# Antibody Fv variants against a Mannheimia Sel1 repeat family protein

Target, a Sel1 repeat family protein from Mannheimia: MKKLLFLLTFFFSAQAIAFDPIEDGFARAAKALQKNNLKQAAEIWFPLAERGHAGSQIHFYYVITQDLEFAKSNPKVIPLLKKSAKYNEWEQVLLWKIYTEQQEFEKADYWLKKLAKTKEEAEQLFQKEKADAKTVLDDFMKLYR

Starting Fv: VH: QVQLQESGPGLVKPSETLSLTCTVSGFSISFDYLHWVRQAPGKGLEWLGVIYKRKDTDYNTPFTSRLTISVDTSKNQFSLKLSSVTAADTAVYYCARLRFLFKMHWGQGTLVTVSS VL: EIVLTQSPDFQSVTPKEKVTITCRASQSDQFRLHWYQQKPDQSPKLLIKHTFYLSSGIPSRFSGSGSGTDFTLTINSLEAEDAATYYCQQLRELKFTFGQGTKLEIK

Computed backbone of the complex, before any changes:
């Protein structure tokens, strides 16, 4: 009885310390990015971001800023972005780009008018953020090498 | 190229209103989050408040009764008014523009001294 | 309300030494903590964003780390130009919180 209970207690302790679903998600996302699979990285971070993990939300935004494929094809992304889009240009520019890619031009124009005076100005903002996102994701991958 | 520049009187008498203007070039302020931060001599940075969407404001709690931040989009300027000043309000005042949660562009700062 | 507590308040350092500055946050928010450098008579300059990532143009001798509520800025081989005051900072709902600052001086 005592020896068996000790082994079970030790096994549970090792399992609990070794497994962290956030850390596991970040490691899997890093491997996906190392293979240039931005869609897979977005798929990994999205459920963590939906649950309110701030680091996952930030990295999810960086990855969809770099590549919109996951965001434009997943209808759950738009509600996530809208939660704080009143205060945050990052959500505003992403909503504009996603609706534009979906050809939802009335909705895209709504968010464009909150972001910039012209489409050209808004596009320059997005391209600058896209370039920054590449740098951040490259640095992120270095943390997991 | 984005630039922010503070301007206003460098000396203000106690009990009067401190008034500063930030002139912005390189972008339109209609869409930005525009902050005031101050630093008393030898002390750390103290956030004062923010204006966004041209008229929505949020002020640091100690300043809610004395502070007004406003914007003039036609002049591409935003302003700080701090009423009923004392010597404790002597500081370098910075205007700053926030983009994308963490990208701050800071002005050069201007020293305002509160003295008789 | 977030409180950021830095340590040490002041450190006198020799060039080429490794310097470590800590910041303790009252709440855990690993990716919303940033580091700023402020030289005398200058505005603050973003050094490290999201705890880990160097800002553009920042030398690789600077690095950041953190877990839970404890965050660290490291200067791996100090140079004379690194004499400055360093602040940790968080932004929540458009409100800034700064640590009290850590001043580094050259011996």
């Amino acid at each position: 009885m005592k020896k068996l209970l000790f082994l079970l207690t030790f096994f549970f302790s090792a399992q609990a310390i070794a497994f962290d679903p956030i850390e596991d998600g970040f490691a899997r996302a890093a491997k996906a990015l190392q293979k240039n699979n931005l869609k897979q990285a977005a798929e990994i971070w999205f459920p963590l971001a939906e649950r309110g993990h701030a680091g996952s939300q930030i990295h999810f935004y960086y990855v969809i800023t770099q590549d919109l494929e996951f965001a434009k094809s997943n209808p759950k992304v738009i509600p996530l972005l809208k939660k704080s889009a009143k205060y945050n240009e990052w959500e505003q520019v992403l909503l504009w780009k996603i609706y534009t890619e979906q050809q939802e031009f009335e909705k895209a124009d709504y968010w464009l008018k909150k972001l910039a005076k012209t489409k050209e100005e808004a596009e320059q903002l997005f391209q600058k953020e896209k370039a920054d996102a590449k740098t951040v994701l490259d640095d992120f991958m270095k943390l997991y090498r | 190229q984005v630039q922010l520049q503070e301007s206003g009187p460098g000396l203000v008498k106690p009990s009067e209103t401190l008034s500063l203007t930030c002139t912005v070039s390189g972008f339109s302020i209609s869409f930005d989050y525009l902050h005031w931060v101050r630093q008393a001599p030898g002390k750390g940075l103290e956030w004062l408040g923010v204006i966004y969407k041209r008229k929505d404001t949020d002020y640091n709690t100690p300043f809610t009764s004395r502070l007004t931040i406003s914007v003039d989009t036609s002049k591409n300027q935003f302003s700080l008014k701090l009423s009923s000043v004392t010597a404790a309000d002597t500081a370098v005042y910075y205007c700053a523009r926030l983009r994308f949660l963490f990208k701050m562009h800071w002005g050069q700062g201007t020293l305002v001294t509160v003295s008789s | 309300e977030i409180v950021l507590t830095q340590s040490p308040d002041f450190q006198s350092v020799t060039p080429k030494e490794k310097v470590t500055i800590t910041c303790r946050a009252s709440q855990s928010d690993q990716f919303r903590l940033h580091w700023y450098q402020q030289k005398p008579d200058q505005s603050p300059k973003l050094l490290i964003k999201h705890t880990f990532y160097l800002s553009s143009g920042i030398p690789s001798r600077f690095s950041g780390s953190g877990s839970g509520t404890d965050f660290t800025l490291t200067i791996n081989s100090l140079e004379a130009e690194d004499a400055a005051t360093y602040y940790c900072q968080q932004l929540r709902e458009l409100k800034f919180t700064f640590g009290q600052g850590t001043k580094l001086e050259i011996k």

Binder residues are tagged HC (heavy chain) or LC (light chain), and untagged residues belong to the target. Numbering runs sequentially along each chain, without an antibody scheme. All structures and effects were computed by a predictive model, not measured.

The site was mostly helical. The HC loops met the stretch from Lys86 to Trp90, the segment from Lys114 to Lys117, and the acidic pair Glu129 and Asp132. LC aromatics lay against Phe26, His59, Tyr62 and the helix face around Val136. Each variant was made from, and compared with, the best design so far, called the reference.

## 1. HC Y33F and HC R99N

HC Tyr33, in CDR-H1, hydrogen-bonded to the Lys86 backbone and touched Tyr87 and Glu89. HC Arg99, in CDR-H3, formed a salt bridge with Glu89.

The predicted change in binding was a large decrease. The variant could not be placed reliably. Losing the hydroxyl and the positive charge probably removed polar anchors, though their contributions could not be separated.

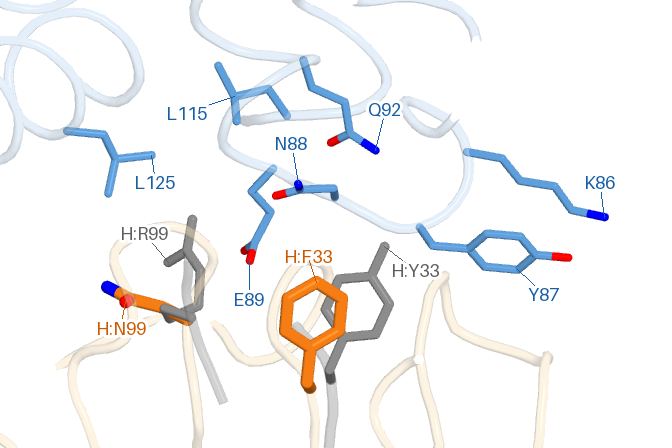
HC Y33F and R99N overlaid on the reference pose near Lys86, Tyr87 and Glu89, with old side chains gray, new ones orange and target residues blue. Only one of the repeated predictions is pictured each time, with dashes for its possible hydrogen bonds; the discussion ignores those that don't recur across predictions.

## 2. HC K103R

HC Lys103, in CDR-H3, paired with Glu129 and Asp132.

With K103R in place, the binder was predicted to outbind the reference, and it became the new reference. Arginine kept these salt bridges and lay against Lys128 despite their like charges. The pose shifted: HC Arg99 gained a hydrogen bond to the Leu115 backbone, LC Glu93 reached Tyr87, and HC Asp32 moved away from Glu89, while LC contacts with Phe26 and Leu143 lapsed. The gain may have come from this resettling as much as from arginine itself.

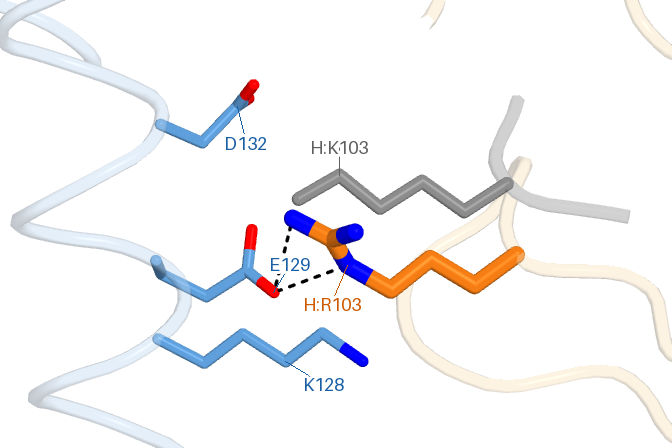
HC K103R beside Lys128, Glu129 and Asp132.

## 3. HC S30W and HC F100R

HC Ser30, in CDR-H1, had no consistent target contact. HC Phe100, in CDR-H3, sat among Glu89, Trp90, Val93, Leu125 and Glu129, its backbone hydrogen-bonded to Glu89.

Predicted affinity showed a steep decline from the reference. HC Trp30 found no lasting partner. HC Arg100 formed a salt bridge with Glu129 but gave up the backbone bond and the packing against Trp90, Val93 and Leu125. An ion pair was probably a poor exchange for that nonpolar contact, although F100R was not tested alone.

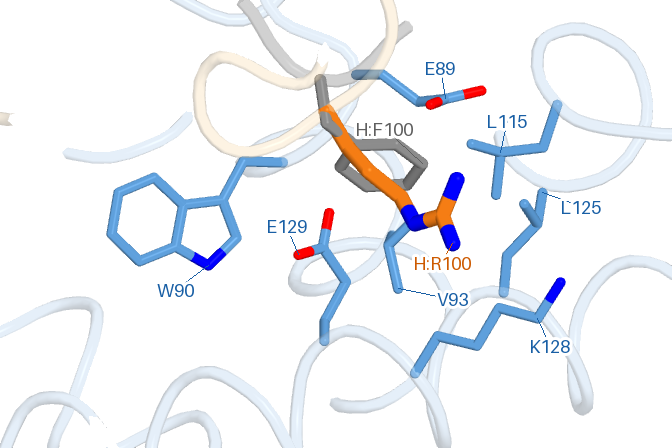
HC F100R among Glu89, Trp90, Val93, Leu125 and Glu129.

## 4. HC R103N

HC Arg103 bridged Glu129 and Asp132 and rested against Lys128.

Were the binder to take on R103N, the expected result would be a large loss of binding. Asparagine held no stable contact, and the pose moved, breaking the hydrogen bonds from HC Arg99 to Leu115 and from HC Phe100 to Glu89. A short, neutral side chain apparently could not tether CDR-H3 to the acidic pair.

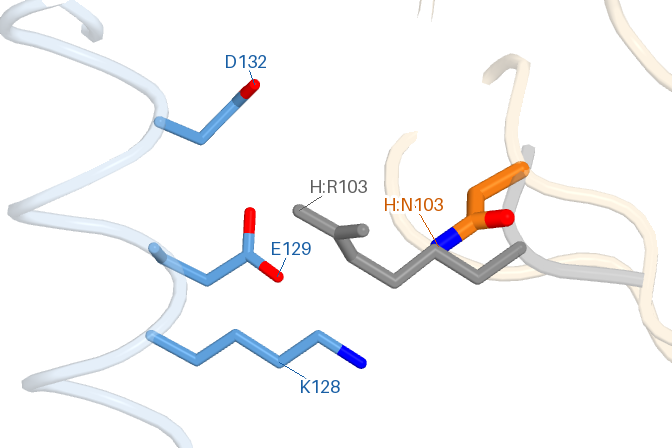
HC R103N with Lys128, Glu129 and Asp132.

## 5. HC R54D and LC E93G

HC Arg54, in CDR-H2, had no regular partner on the target. LC Glu93, in CDR-L3, leaned on Tyr87.

Modelled binding improved over the reference, and both mutations were carried forward. HC Asp54 formed a salt bridge with Lys86, while LC Gly93 left Tyr87. HC Lys53 paired with Glu89, and HC Tyr33 regained its bond to the Lys86 backbone. Reversing a positive charge near Lys86 plausibly helped, but the glycine may also have contributed.

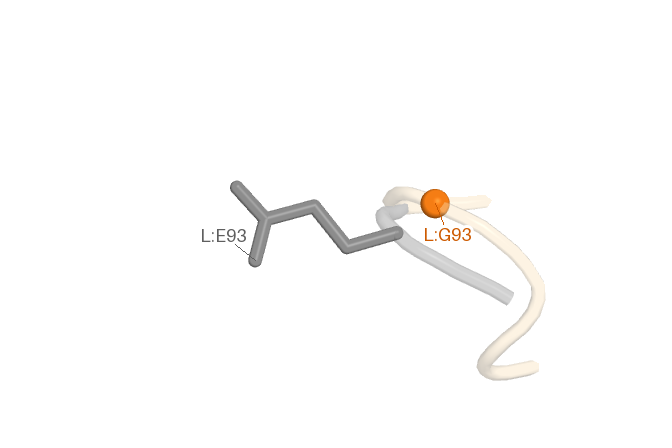
LC E93G, with the earlier binder overlaid on the new pose and no target residue near enough to draw.

## 6. HC F100R and LC D29H

HC Phe100 contacted Glu89, Trp90, Val93 and Glu129, with backbone hydrogen bonds to Glu89 and Trp90. LC Asp29, in CDR-L1, only grazed Ala54.

Bearing these substitutions, the binder was predicted to bind far less strongly. No dependable pose emerged. The result fitted the need for a ring beside Trp90 suggested by variant 3, though a second mutation again clouded the attribution.

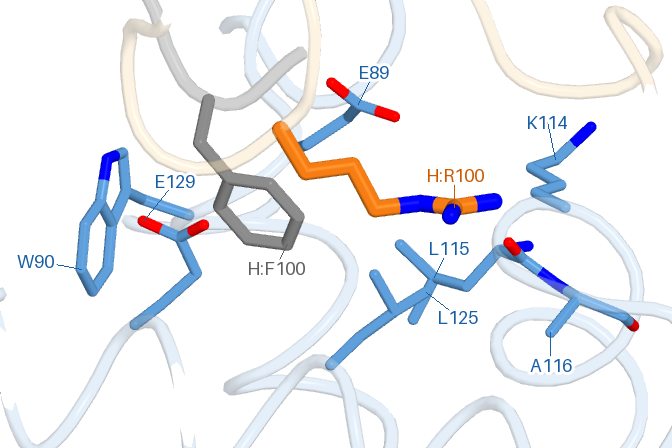
HC F100R overlaid on the reference pose near Glu89, Trp90, Leu125 and Glu129.

## 7. HC F31Q and HC R99K

HC Phe31, in CDR-H1, covered Lys114 through Lys117. HC Arg99 linked Glu89 to the Leu115 backbone.

The computed change in binding was a sharp decrease, and the binder's placement was uncertain. Glutamine lacks the ring's broad packing face, and lysine keeps the charge but not arginine's spread of hydrogen-bond donors. Either loss could have been responsible.

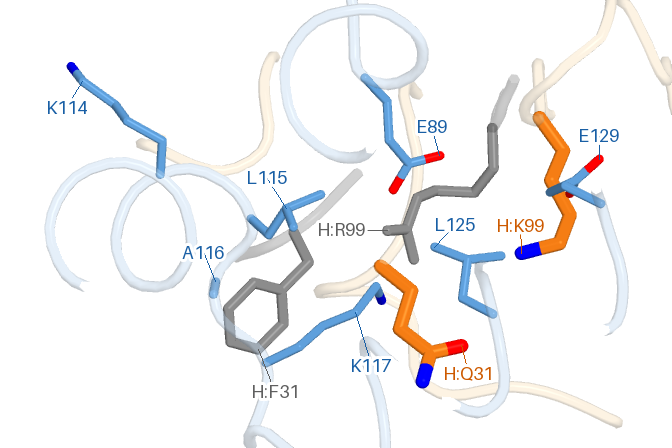
HC F31Q and R99K near Glu89 and Lys114 through Lys117.

## 8. HC F102R and HC R103K

HC Phe102, in CDR-H3, brushed Tyr62. HC Arg103 paired with Glu129 and lay against Lys128.

With both mutations in place, the binder was predicted to underperform the reference by a wide margin. Yet HC Arg102 hydrogen-bonded to Tyr62, touched Trp90 and bridged Glu129 and Asp132, while HC Lys103 retained Glu129. Elsewhere, HC Tyr33 switched its bond from the Lys86 backbone to that of Tyr87, HC Lys53 lost Lys114, and LC Leu94 lost Tyr87. The contacts did not clearly explain so large a drop.

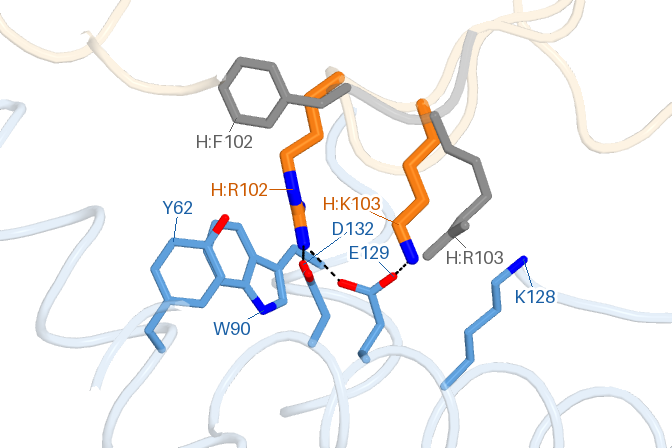
HC F102R and R103K with Tyr62, Trp90, Lys128, Glu129 and Asp132.

## 9. HC R103D and LC F31Y

HC Arg103 formed a salt bridge with Glu129. LC Phe31, in CDR-L1, nestled against Phe26, Gly55 and His59.

Computed affinity fell far below the reference, with no trustworthy pose. Aspartate would probably be repelled by Glu129 and Asp132, so the effect of the added hydroxyl at LC position 31 could not be judged.

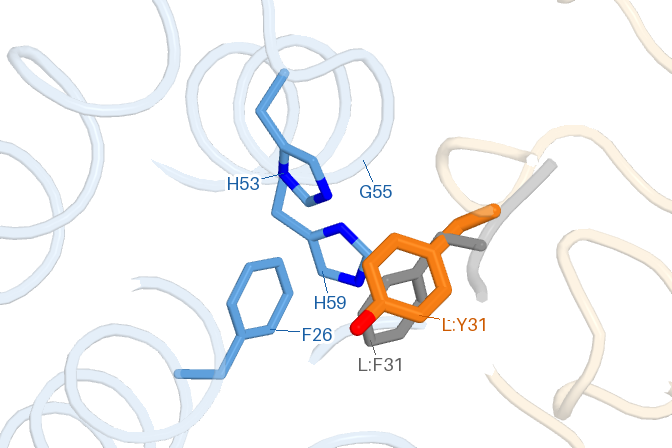
LC F31Y overlaid on the reference pose near Phe26, His53, Gly55 and His59.

## 10. HC R99Y

HC Arg99 paired with Glu89 and hydrogen-bonded to the Leu115 backbone.

Taking on R99Y was predicted to cost the binder heavily in binding. The complex had no well-defined arrangement. This single mutation isolated the position, and together with the asparagine and lysine variants it suggested that arginine's charge and geometry suited the site.

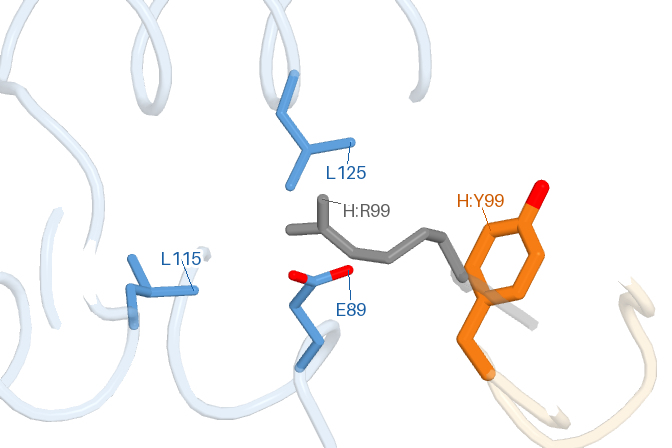
HC R99Y beside Glu89, Leu115 and Leu125.

## 11. HC F100P and LC Y53W

HC Phe100 engaged Glu89 and Trp90 through packing and backbone hydrogen bonds. LC Tyr53, in CDR-L2, hydrogen-bonded to His59 and lay along Val136, Asp139 and Phe140.

Predicted binding deteriorated greatly versus the reference, and new contacts could not be assigned. Proline removes both the aromatic ring and the backbone NH, while tryptophan adds bulk and lacks the hydroxyl. Either could have spoiled the fit.

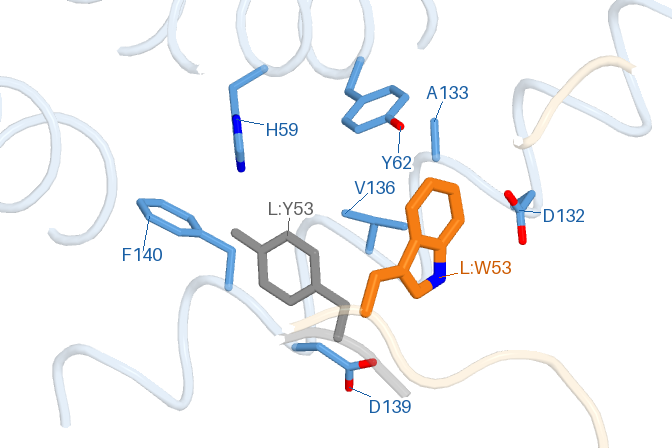
LC Y53W overlaid on the reference pose near His59, Tyr62, Val136, Asp139 and Phe140.

## 12. LC L94I

LC Leu94, in CDR-L3, rested on Tyr87.

Bearing L94I, the binder was expected to bind less strongly. Isoleucine did not sustain the Tyr87 contact, and HC Lys53 stopped packing against Glu89. Branching closer to the backbone probably cost the reach that leucine provided.

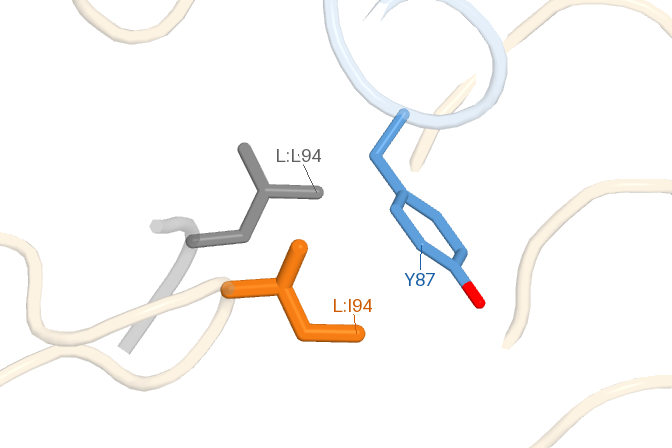
LC L94I beside Tyr87.

## 13. HC D54G and LC Y53I

HC Asp54 paired with Lys86. LC Tyr53 bonded to His59 and touched Val136, Asp139 and Phe140.

The modelled change in binding was a large decrease. HC Gly54 lost the salt bridge, and LC Ile53 touched only Tyr62 and Val136. The binder repositioned, gaining some CDR-H3 packing but separating HC Lys53 from Glu89. Both mutations removed polar contacts, so both may have contributed.

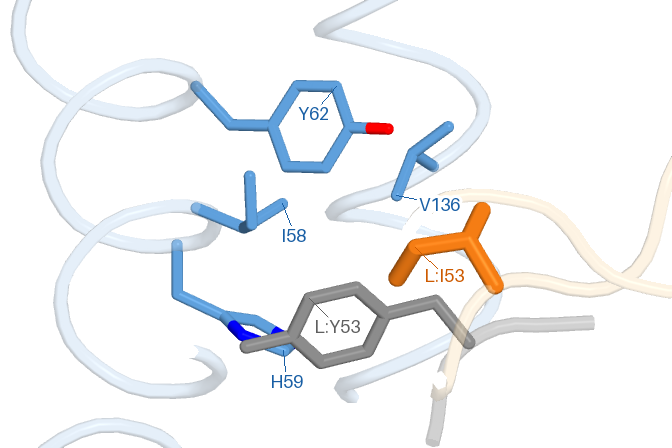
LC Y53I near Ile58, His59, Tyr62 and Val136, with the earlier binder overlaid on the new pose.

## 14. HC R103K and LC G93Y

HC Arg103 paired with Glu129 next to Lys128. LC Gly93 had no persistent target contact.

With these mutations in place, the binder was predicted to outbind the reference, and both were kept. HC Lys103 bridged Glu129 and Asp132, LC Tyr93 settled against Tyr87, and HC Arg99 reached Leu125. HC Phe31 lost Lys114, HC Phe100 lost Val93, and LC Lys49 lost its salt bridge with Asp132. The new aromatic contact plausibly helped, but neither mutation was isolated here. Arginine's advantage in variant 2 may have depended on context or been outweighed.

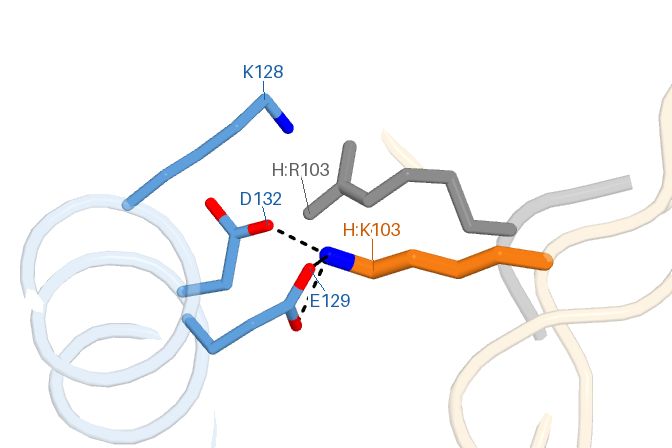
HC R103K near Lys128, Glu129 and Asp132.

## The best design and what the predictions favored

Variant 14 ranked best overall: VH: QVQLQESGPGLVKPSETLSLTCTVSGFSISFDYLHWVRQAPGKGLEWLGVIYKDKDTDYNTPFTSRLTISVDTSKNQFSLKLSSVTAADTAVYYCARLRFLFKMHWGQGTLVTVSS VL: EIVLTQSPDFQSVTPKEKVTITCRASQSDQFRLHWYQQKPDQSPKLLIKHTFYLSSGIPSRFSGSGSGTDFTLTINSLEAEDAATYYCQQLRYLKFTFGQGTKLEIK

It was predicted to bind far better than the start, with a confidently modelled interface. Its net mutations were HC R54D and LC E93Y, since HC position 103 had returned to lysine. In this structure Lys86 paired with HC Asp56 rather than HC Asp54, so the loop's overall charge may have mattered more than a particular bridge.

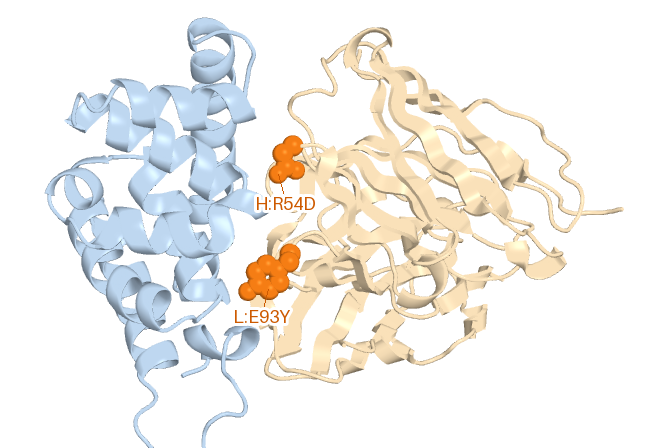
The final complex, with the target pale blue, the binder pale orange, and HC Asp54 and LC Tyr93 as orange spheres.

The predictions favored a CDR-H3 combining positive charge with nonpolar packing: arginine at HC 99 for Glu89, phenylalanine at HC 100 against Trp90, and lysine or arginine at HC 103 for Glu129 and Asp132. Around Lys86 and Tyr87, they favored acidic residues in CDR-H2, tyrosine at LC 93 and leucine at LC 94. The best design also retained the aromatics HC Phe31, HC Tyr33, LC Phe31 and LC Tyr53, though these were only mutated alongside other positions.

The clearest changes to avoid were tyrosine at HC 99, a short neutral side chain at HC 103 and isoleucine at LC 94. Paired mutations also argued against an acid at HC 103, proline at HC 100, and arginine at HC 100 or 102, even where it made new salt bridges.